The surface that this nanobody covered on bacterial 8-oxo-dGTP diphosphatase was made up of strand, helix and loop, mostly near the enzyme's C-terminus, and mixed charged side chains with nonpolar ones. The structures and effects described here came from a predictive model and may not reflect real binding.

Target sequence: MSKKHIEVVAAVLKNEGEFLAVQRAPSKLDYVSEKWEFPGGKVEAGETLVAAITRELDEELRIAVTEPQFLLTIEHSYPDFDITMHCFVIEVITRELELTEHIDSRWLSKDQLWGVDWAAADIPAVEKLKSTF

Starting nanobody: QVQLVESGGGLVQAGGSLRLSCAASGFTVRNAIMGWYRQAPGKEREFVAAIQRRSGATYYADSVKGRFTISRDNAKNTVYLQMNSLKPEDTAVYYCAVSLPGRRGSSNPWDYWGQGTQVTVSS

A model of the two together, with the target as the first chain:
Amino acid sequence: MSKKHIEVVAAVLKNEGEFLAVQRAPSKLDYVSEKWEFPGGKVEAGETLVAAITRELDEELRIAVTEPQFLLTIEHSYPDFDITMHCFVIEVITRELELTEHIDSRWLSKDQLWGVDWAAADIPAVEKLKSTF
Amino acid sequence: QVQLVESGGGLVQAGGSLRLSCAASGFTVRNAIMGWYRQAPGKEREFVAAIQRRSGATYYADSVKGRFTISRDNAKNTVYLQMNSLKPEDTAVYYCAVSLPGRRGSSNPWDYWGQGTQVTVSS
């Protein structure tokens, strides 16, 4: 039987040269439990990537965003599923947000990115930020 | 009490090698993120390398990738930075740092720092 595949979007929120990382809640999947990630979620049927990232940011952080800029697409294989992650950079003018699902958040400078324990799928995006900004 | 003690710095000619050590106490290096930073005179402290908790995955600044290697010895509770093909631009004070799980409320993820060890690369 083939492994489950999910398509997700992720947002690299940028403010004053720093990037928002959020921490996942504890879960049964140890490879993502309490790991740090960029906020986002599954693309729903019939949804554009921009619509998906806009919806996920409202649901997870209670923020409205404009002008997502494509960063990269990541293909990653976890033990229980494969993931295709479309990452966008979004400049925001305020750091005001509400954590609805995540247990913590941090705004990290480029030099601080490796000071948190990233989920494996997010690592190529972290590497891209160091080389792009 | 957490302590990080760097050693192994010194004067070396361009193209040479040095190995820095960071002896840790008060926590287990395998269970923490360990990093190396450096600061040259008149410059801001900059990231050099990190080794991830448990997995031991390693990450490097572009300026040192392919020349520097971070590693750890869990039995000695020590982290190393092997520096090869040194350049005058690598001249700096090198600092060991630790990010511990469960620390919150600060934007800076690095909880403790060593006092630093000087590396000077002559041309």

Residues are numbered sequentially along each chain, not by an antibody scheme. Every edit was made in the binder, on the best design so far, called the parent.

The first mutant, R53N, replaced a CDR2 arginine that lay against the target's Asp117 and formed a salt bridge with it. Following this edit, the target was predicted to be bound about as well as by the parent, which was retained. Asn53 made no lasting contact, so the ion pair apparently contributed little, as is common where water competes for the charges.

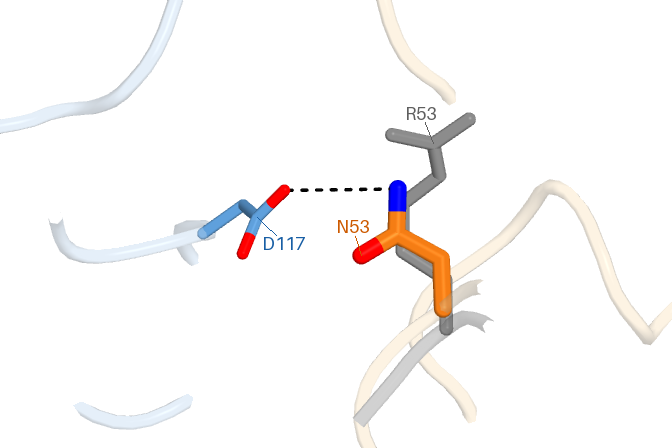
R53N beside the target's Asp117, with the old side chain gray, the new one orange and target residues blue. Each close-up shows one of several predicted models, with close polar atoms joined by dashes; the discussion ignores those that don't recur across predictions.

Y59V removed a CDR2 tyrosine that rested on the target's Trp114 and Ile123. What it did was reduce predicted binding, and it was dropped. Valine still met Trp114 but lost Ile123, and the binder's Arg104 left the target's Asp104. The short side chain probably could not span the nonpolar patch that the ring had covered.

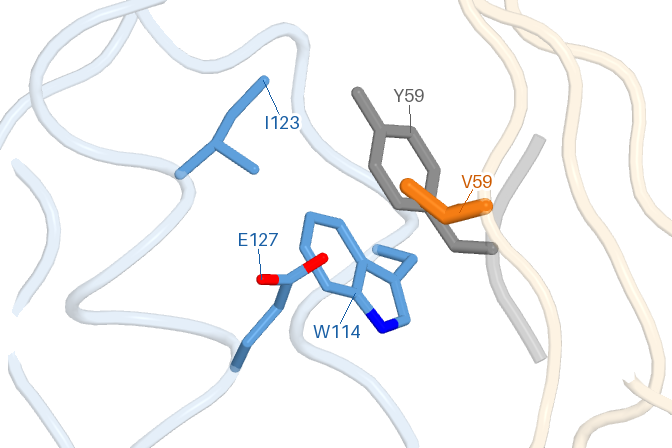
Y59V with the target's Trp114, Ile123 and Glu127.

Q52N shortened a CDR2 glutamine that only grazed the target's Val116, Asp117 and Trp118. With this edit, computed affinity stayed roughly put, and the parent stood. Asn52 donated a hydrogen bond to Asp117, which perhaps only repaid the cost of displacing water.

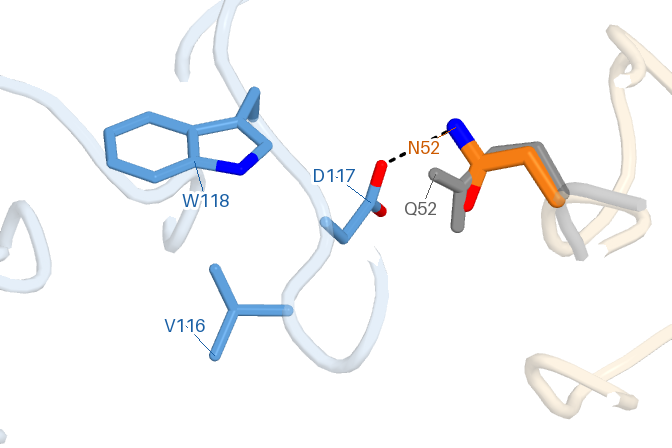
Q52N with the target's Val116, Asp117 and Trp118.

A50Y and S107Y came together. The binder's Ala50, in CDR2, had brushed the target's Trp114, while its Ser107, in CDR3, had lightly touched Arg106, Trp107, Leu108 and Gln112. With both swapped in, the mutant was expected to bind much like the parent, and neither was kept. The pose shifted: Tyr50 met the target's Trp114 and hydrogen-bonded to the backbone of Val116 and Trp118, and the backbone of Tyr107 bonded to the target's Arg106. The rearrangement seemed to trade one fit for an equivalent one.

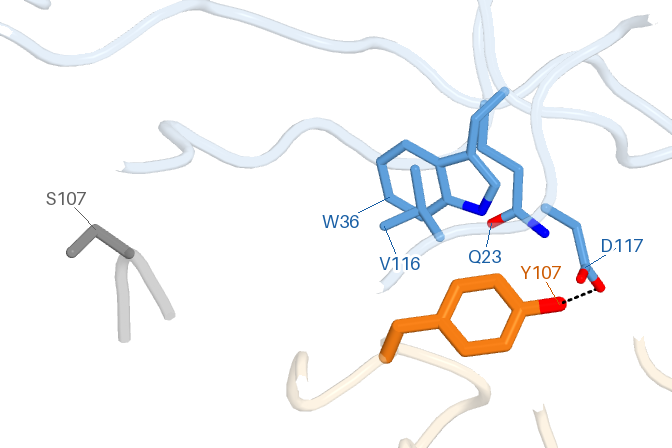
S107Y with the target's Gln23, Trp36, Val116 and Asp117, the old binder laid onto the new pose.

R104S exchanged a CDR3 arginine that lay against the target's Asp104. Following this edit, the target was predicted to be bound better, and the mutant became the parent. Ser104 merely skimmed the target's Asp104 and Arg106, so no new contact explained the gain. Removing a long, positive side chain from the vicinity of Arg106 may have helped.

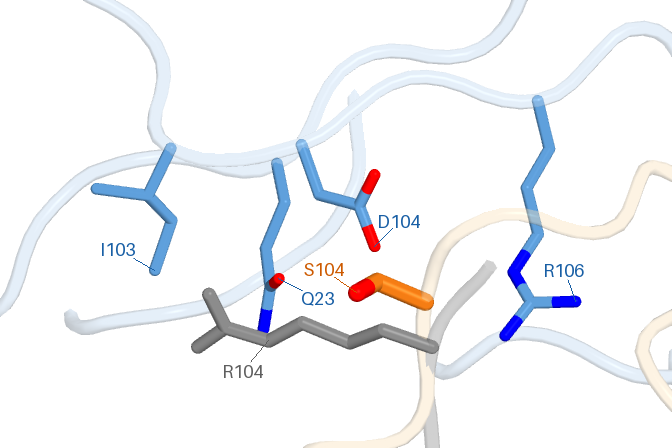
R104S with the target's Gln23, Ile103, Asp104 and Arg106.

I33W enlarged a CDR1 isoleucine seated against the target's Gly115, Val116 and Asp117. Its effect was to reduce predicted binding sharply, and it was discarded. The mutant could not be placed reliably on the target, possibly because the indole was too large for a site so close to the target's loop.

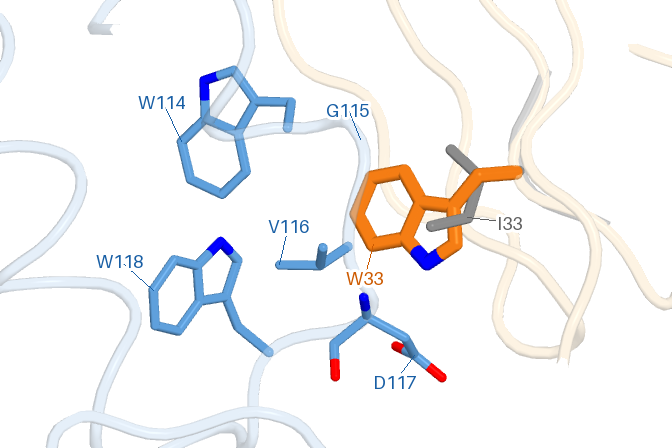
I33W laid onto the parent's pose, with the target's Trp114 through Trp118.

Y59W was combined with P109R. The binder's Tyr59 had covered the target's Trp114 and Ile123, and its Pro109, in CDR3, had nestled against Arg106, Leu108, Gln112 and Gly115. With the pair, modelled affinity fell steeply, and the parent was retained. No dependable pose emerged. The larger ring may have fitted poorly, or arginine may have loosened CDR3 and repelled the target's Arg106; the two effects could not be separated.

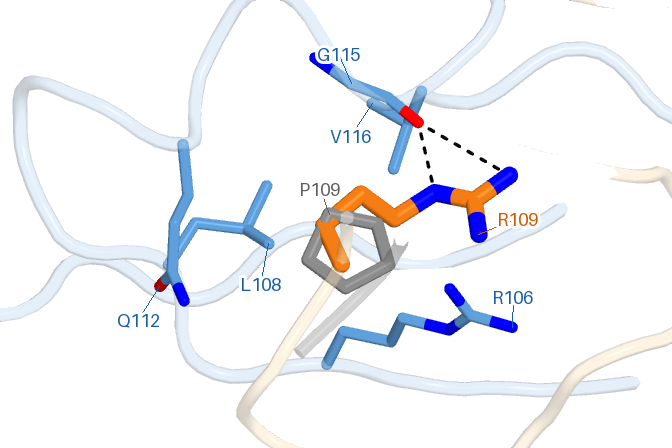
P109R with the target's Arg106, Leu108, Gln112, Gly115 and Val116.

Q52M replaced the binder's Gln52, which in this parent hydrogen-bonded to the backbone of the target's Val116. Swapping in methionine left a binder predicted to match the parent, and the edit was not adopted. Met52 leaned on the target's Trp114, while the binder's Arg53 no longer lay against Asp117. Gains and losses apparently cancelled.

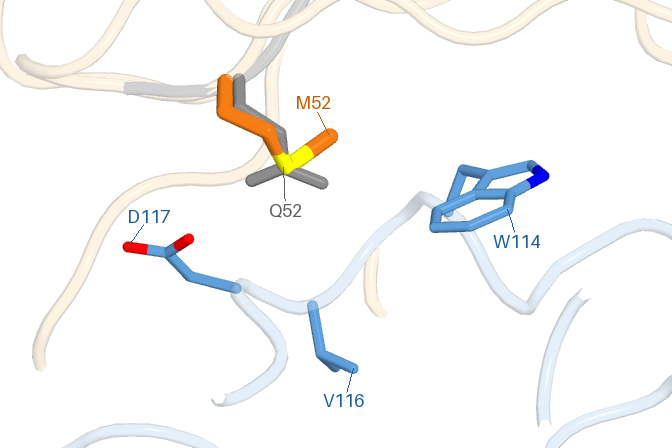
Q52M with the target's Trp114, Val116 and Asp117.

S107D and N108D put adjacent negative charges into CDR3. Ser107 had only skirted the target's Arg106 to Leu108 and Gln112, whereas the backbone of Asn108 had hydrogen-bonded to the target's Arg106. Following these edits, the target was expected to be bound better, and both passed into the new parent. Asp107 settled against the target's Arg106 and Trp107 and bonded to the tryptophan's backbone; Asp108 lost the earlier bond and barely reached the target. The new fit and the negative charge near Arg106 were plausible causes, though neither edit was tested alone.

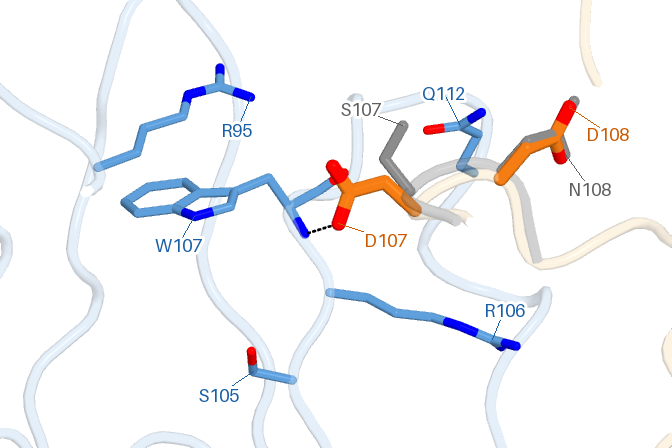
S107D and N108D with the target's Arg95, Ser105, Arg106, Trp107 and Gln112.

Q52M was then made in this parent, where the binder's Gln52 still bonded to the backbone of the target's Val116. What it did here was boost predicted binding, and it was carried forward. Met52 again lay on the target's Trp114, a favorable partner for a thioether, but this time Arg53 kept its contact with the target's Asp117. The benefit of methionine seemed to depend on the rest of the interface.

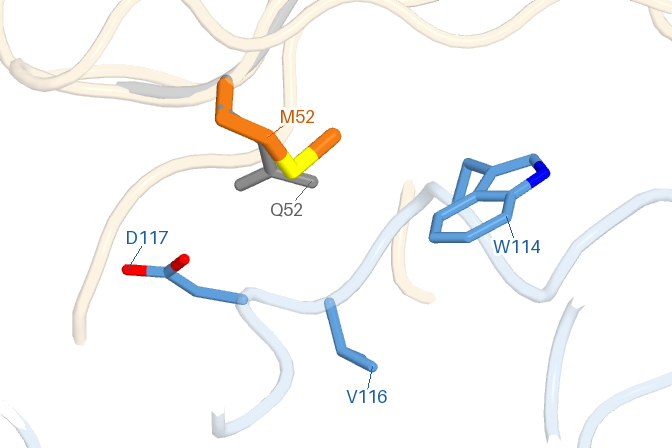
Q52M in the updated parent, with the target's Trp114, Val116 and Asp117.

S104G and D107E altered CDR3 together. The binder's Ser104 had just reached the target's Arg106, and its Asp107 had engaged both Arg106 and Trp107. With these edits, computed affinity decreased greatly, and both were dropped. Gly104 remained marginal, while Glu107 kept the bond to the backbone of the target's Trp107 but no longer nestled against that residue. These modest changes hardly explained the size of the loss; a longer acid or a more flexible loop could have contributed.

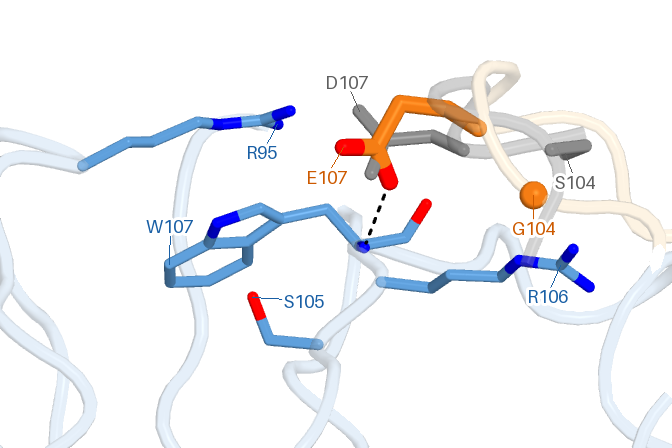
D107E and S104G with the target's Arg95, Ser105, Arg106 and Trp107.

M52K accompanied S99Y. The binder's Met52 had rested on the target's Trp114, and its Ser99, in CDR3, had hydrogen-bonded to the backbone of Gly115. With both swapped in, the mutant ended up a far weaker binder in the prediction and was set aside. Its pose was uncertain. Either a charge in a nonpolar contact or a ring in place of a small hydrogen-bond donor could have been responsible.

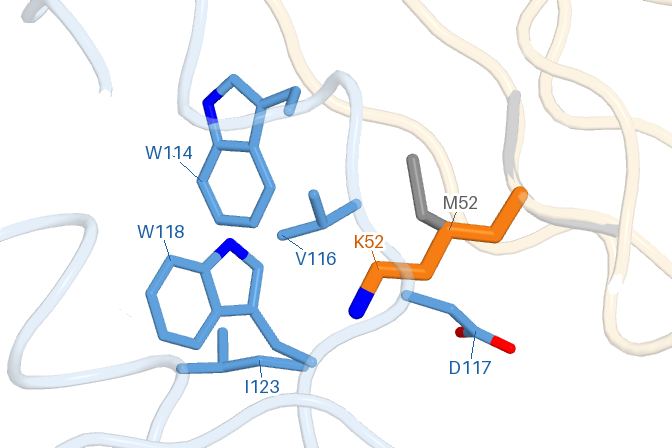
M52K laid onto the parent's pose, with the target's Trp114, Val116, Asp117, Trp118 and Ile123.

A50F put a phenyl ring where the binder's Ala50 had brushed the target's Trp114. Following this edit, the target was predicted to be bound far worse than by the parent, which stood. No reliable pose was found. The ring probably crowded the interface. Tyrosine had been tolerated here, but in an earlier parent, with a second edit, a shifted pose and a hydroxyl available for hydrogen bonding.

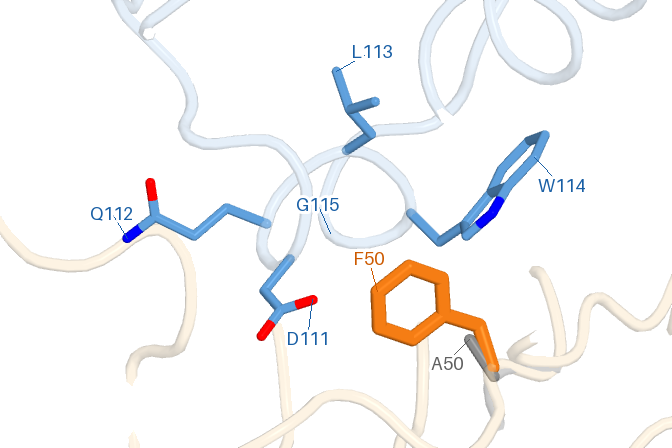
A50F laid onto the parent's pose, with the target's Asp111 through Gly115.

S106N changed a CDR3 serine whose backbone hydrogen-bonded to the target's Arg106. What it did was leave predicted binding about as it was, so serine stayed. Asn106 preserved that bond, and the backbone of the binder's Asp108 added one to the same arginine. A main-chain contact could presumably be made with either small polar side chain.

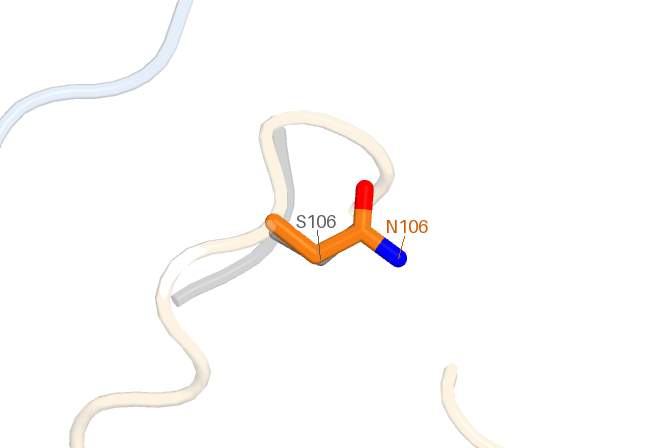
S106N, with no target residue close enough to be drawn.

S106F replaced the same serine, bonded through its backbone to the target's Arg106, with an aromatic residue. With this edit, expected affinity dropped markedly, and the parent was kept. Phe106 held no stable contact, although the backbone of the binder's Arg103 now bonded to Arg106. A bulky hydrophobe with no partner may have disturbed the loop.

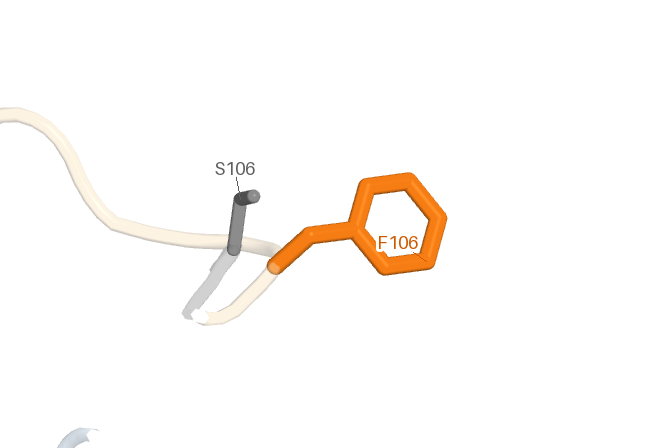
S106F, with no target residue near enough to appear.

The best design carried Q52M, R104S, S107D and N108D. It was predicted to bind far better than the starting nanobody, with a confidently modelled interface.

Final sequence: QVQLVESGGGLVQAGGSLRLSCAASGFTVRNAIMGWYRQAPGKEREFVAAIMRRSGATYYADSVKGRFTISRDNAKNTVYLQMNSLKPEDTAVYYCAVSLPGRSGSDDPWDYWGQGTQVTVSS

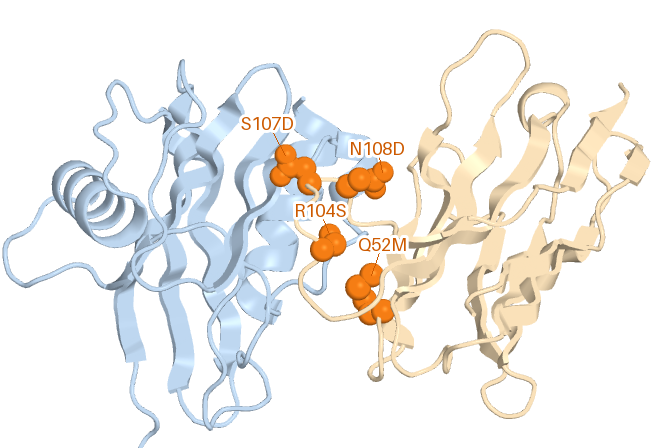
The final complex, with the target pale blue, the binder pale orange and the side chains that differ from the start as orange spheres.

Against this target, the predictions favored nonpolar cover for Trp114 and Ile123, supplied by the binder's Tyr59 and, in the improved background, Met52. The binder's framework residues Tyr37 and Phe47 held the target's Asp111, and its Trp110 lay on Gly115, though none was varied. Beside the target's Gly115 to Asp117, the predictions favored keeping the binder's Ile33 and Ser99, whereas the salt bridge from its Arg53 appeared dispensable. Facing the target's Arg106 and Trp107, they favored a CDR3 with serine at 104, a small polar residue at 106, paired aspartates at 107 and 108, and Pro109 retained. They disfavored valine at binder position 59, tryptophan at 33, and phenylalanine at 50 or 106, along with the pairs Y59W with P109R, S104G with D107E, and M52K with S99Y.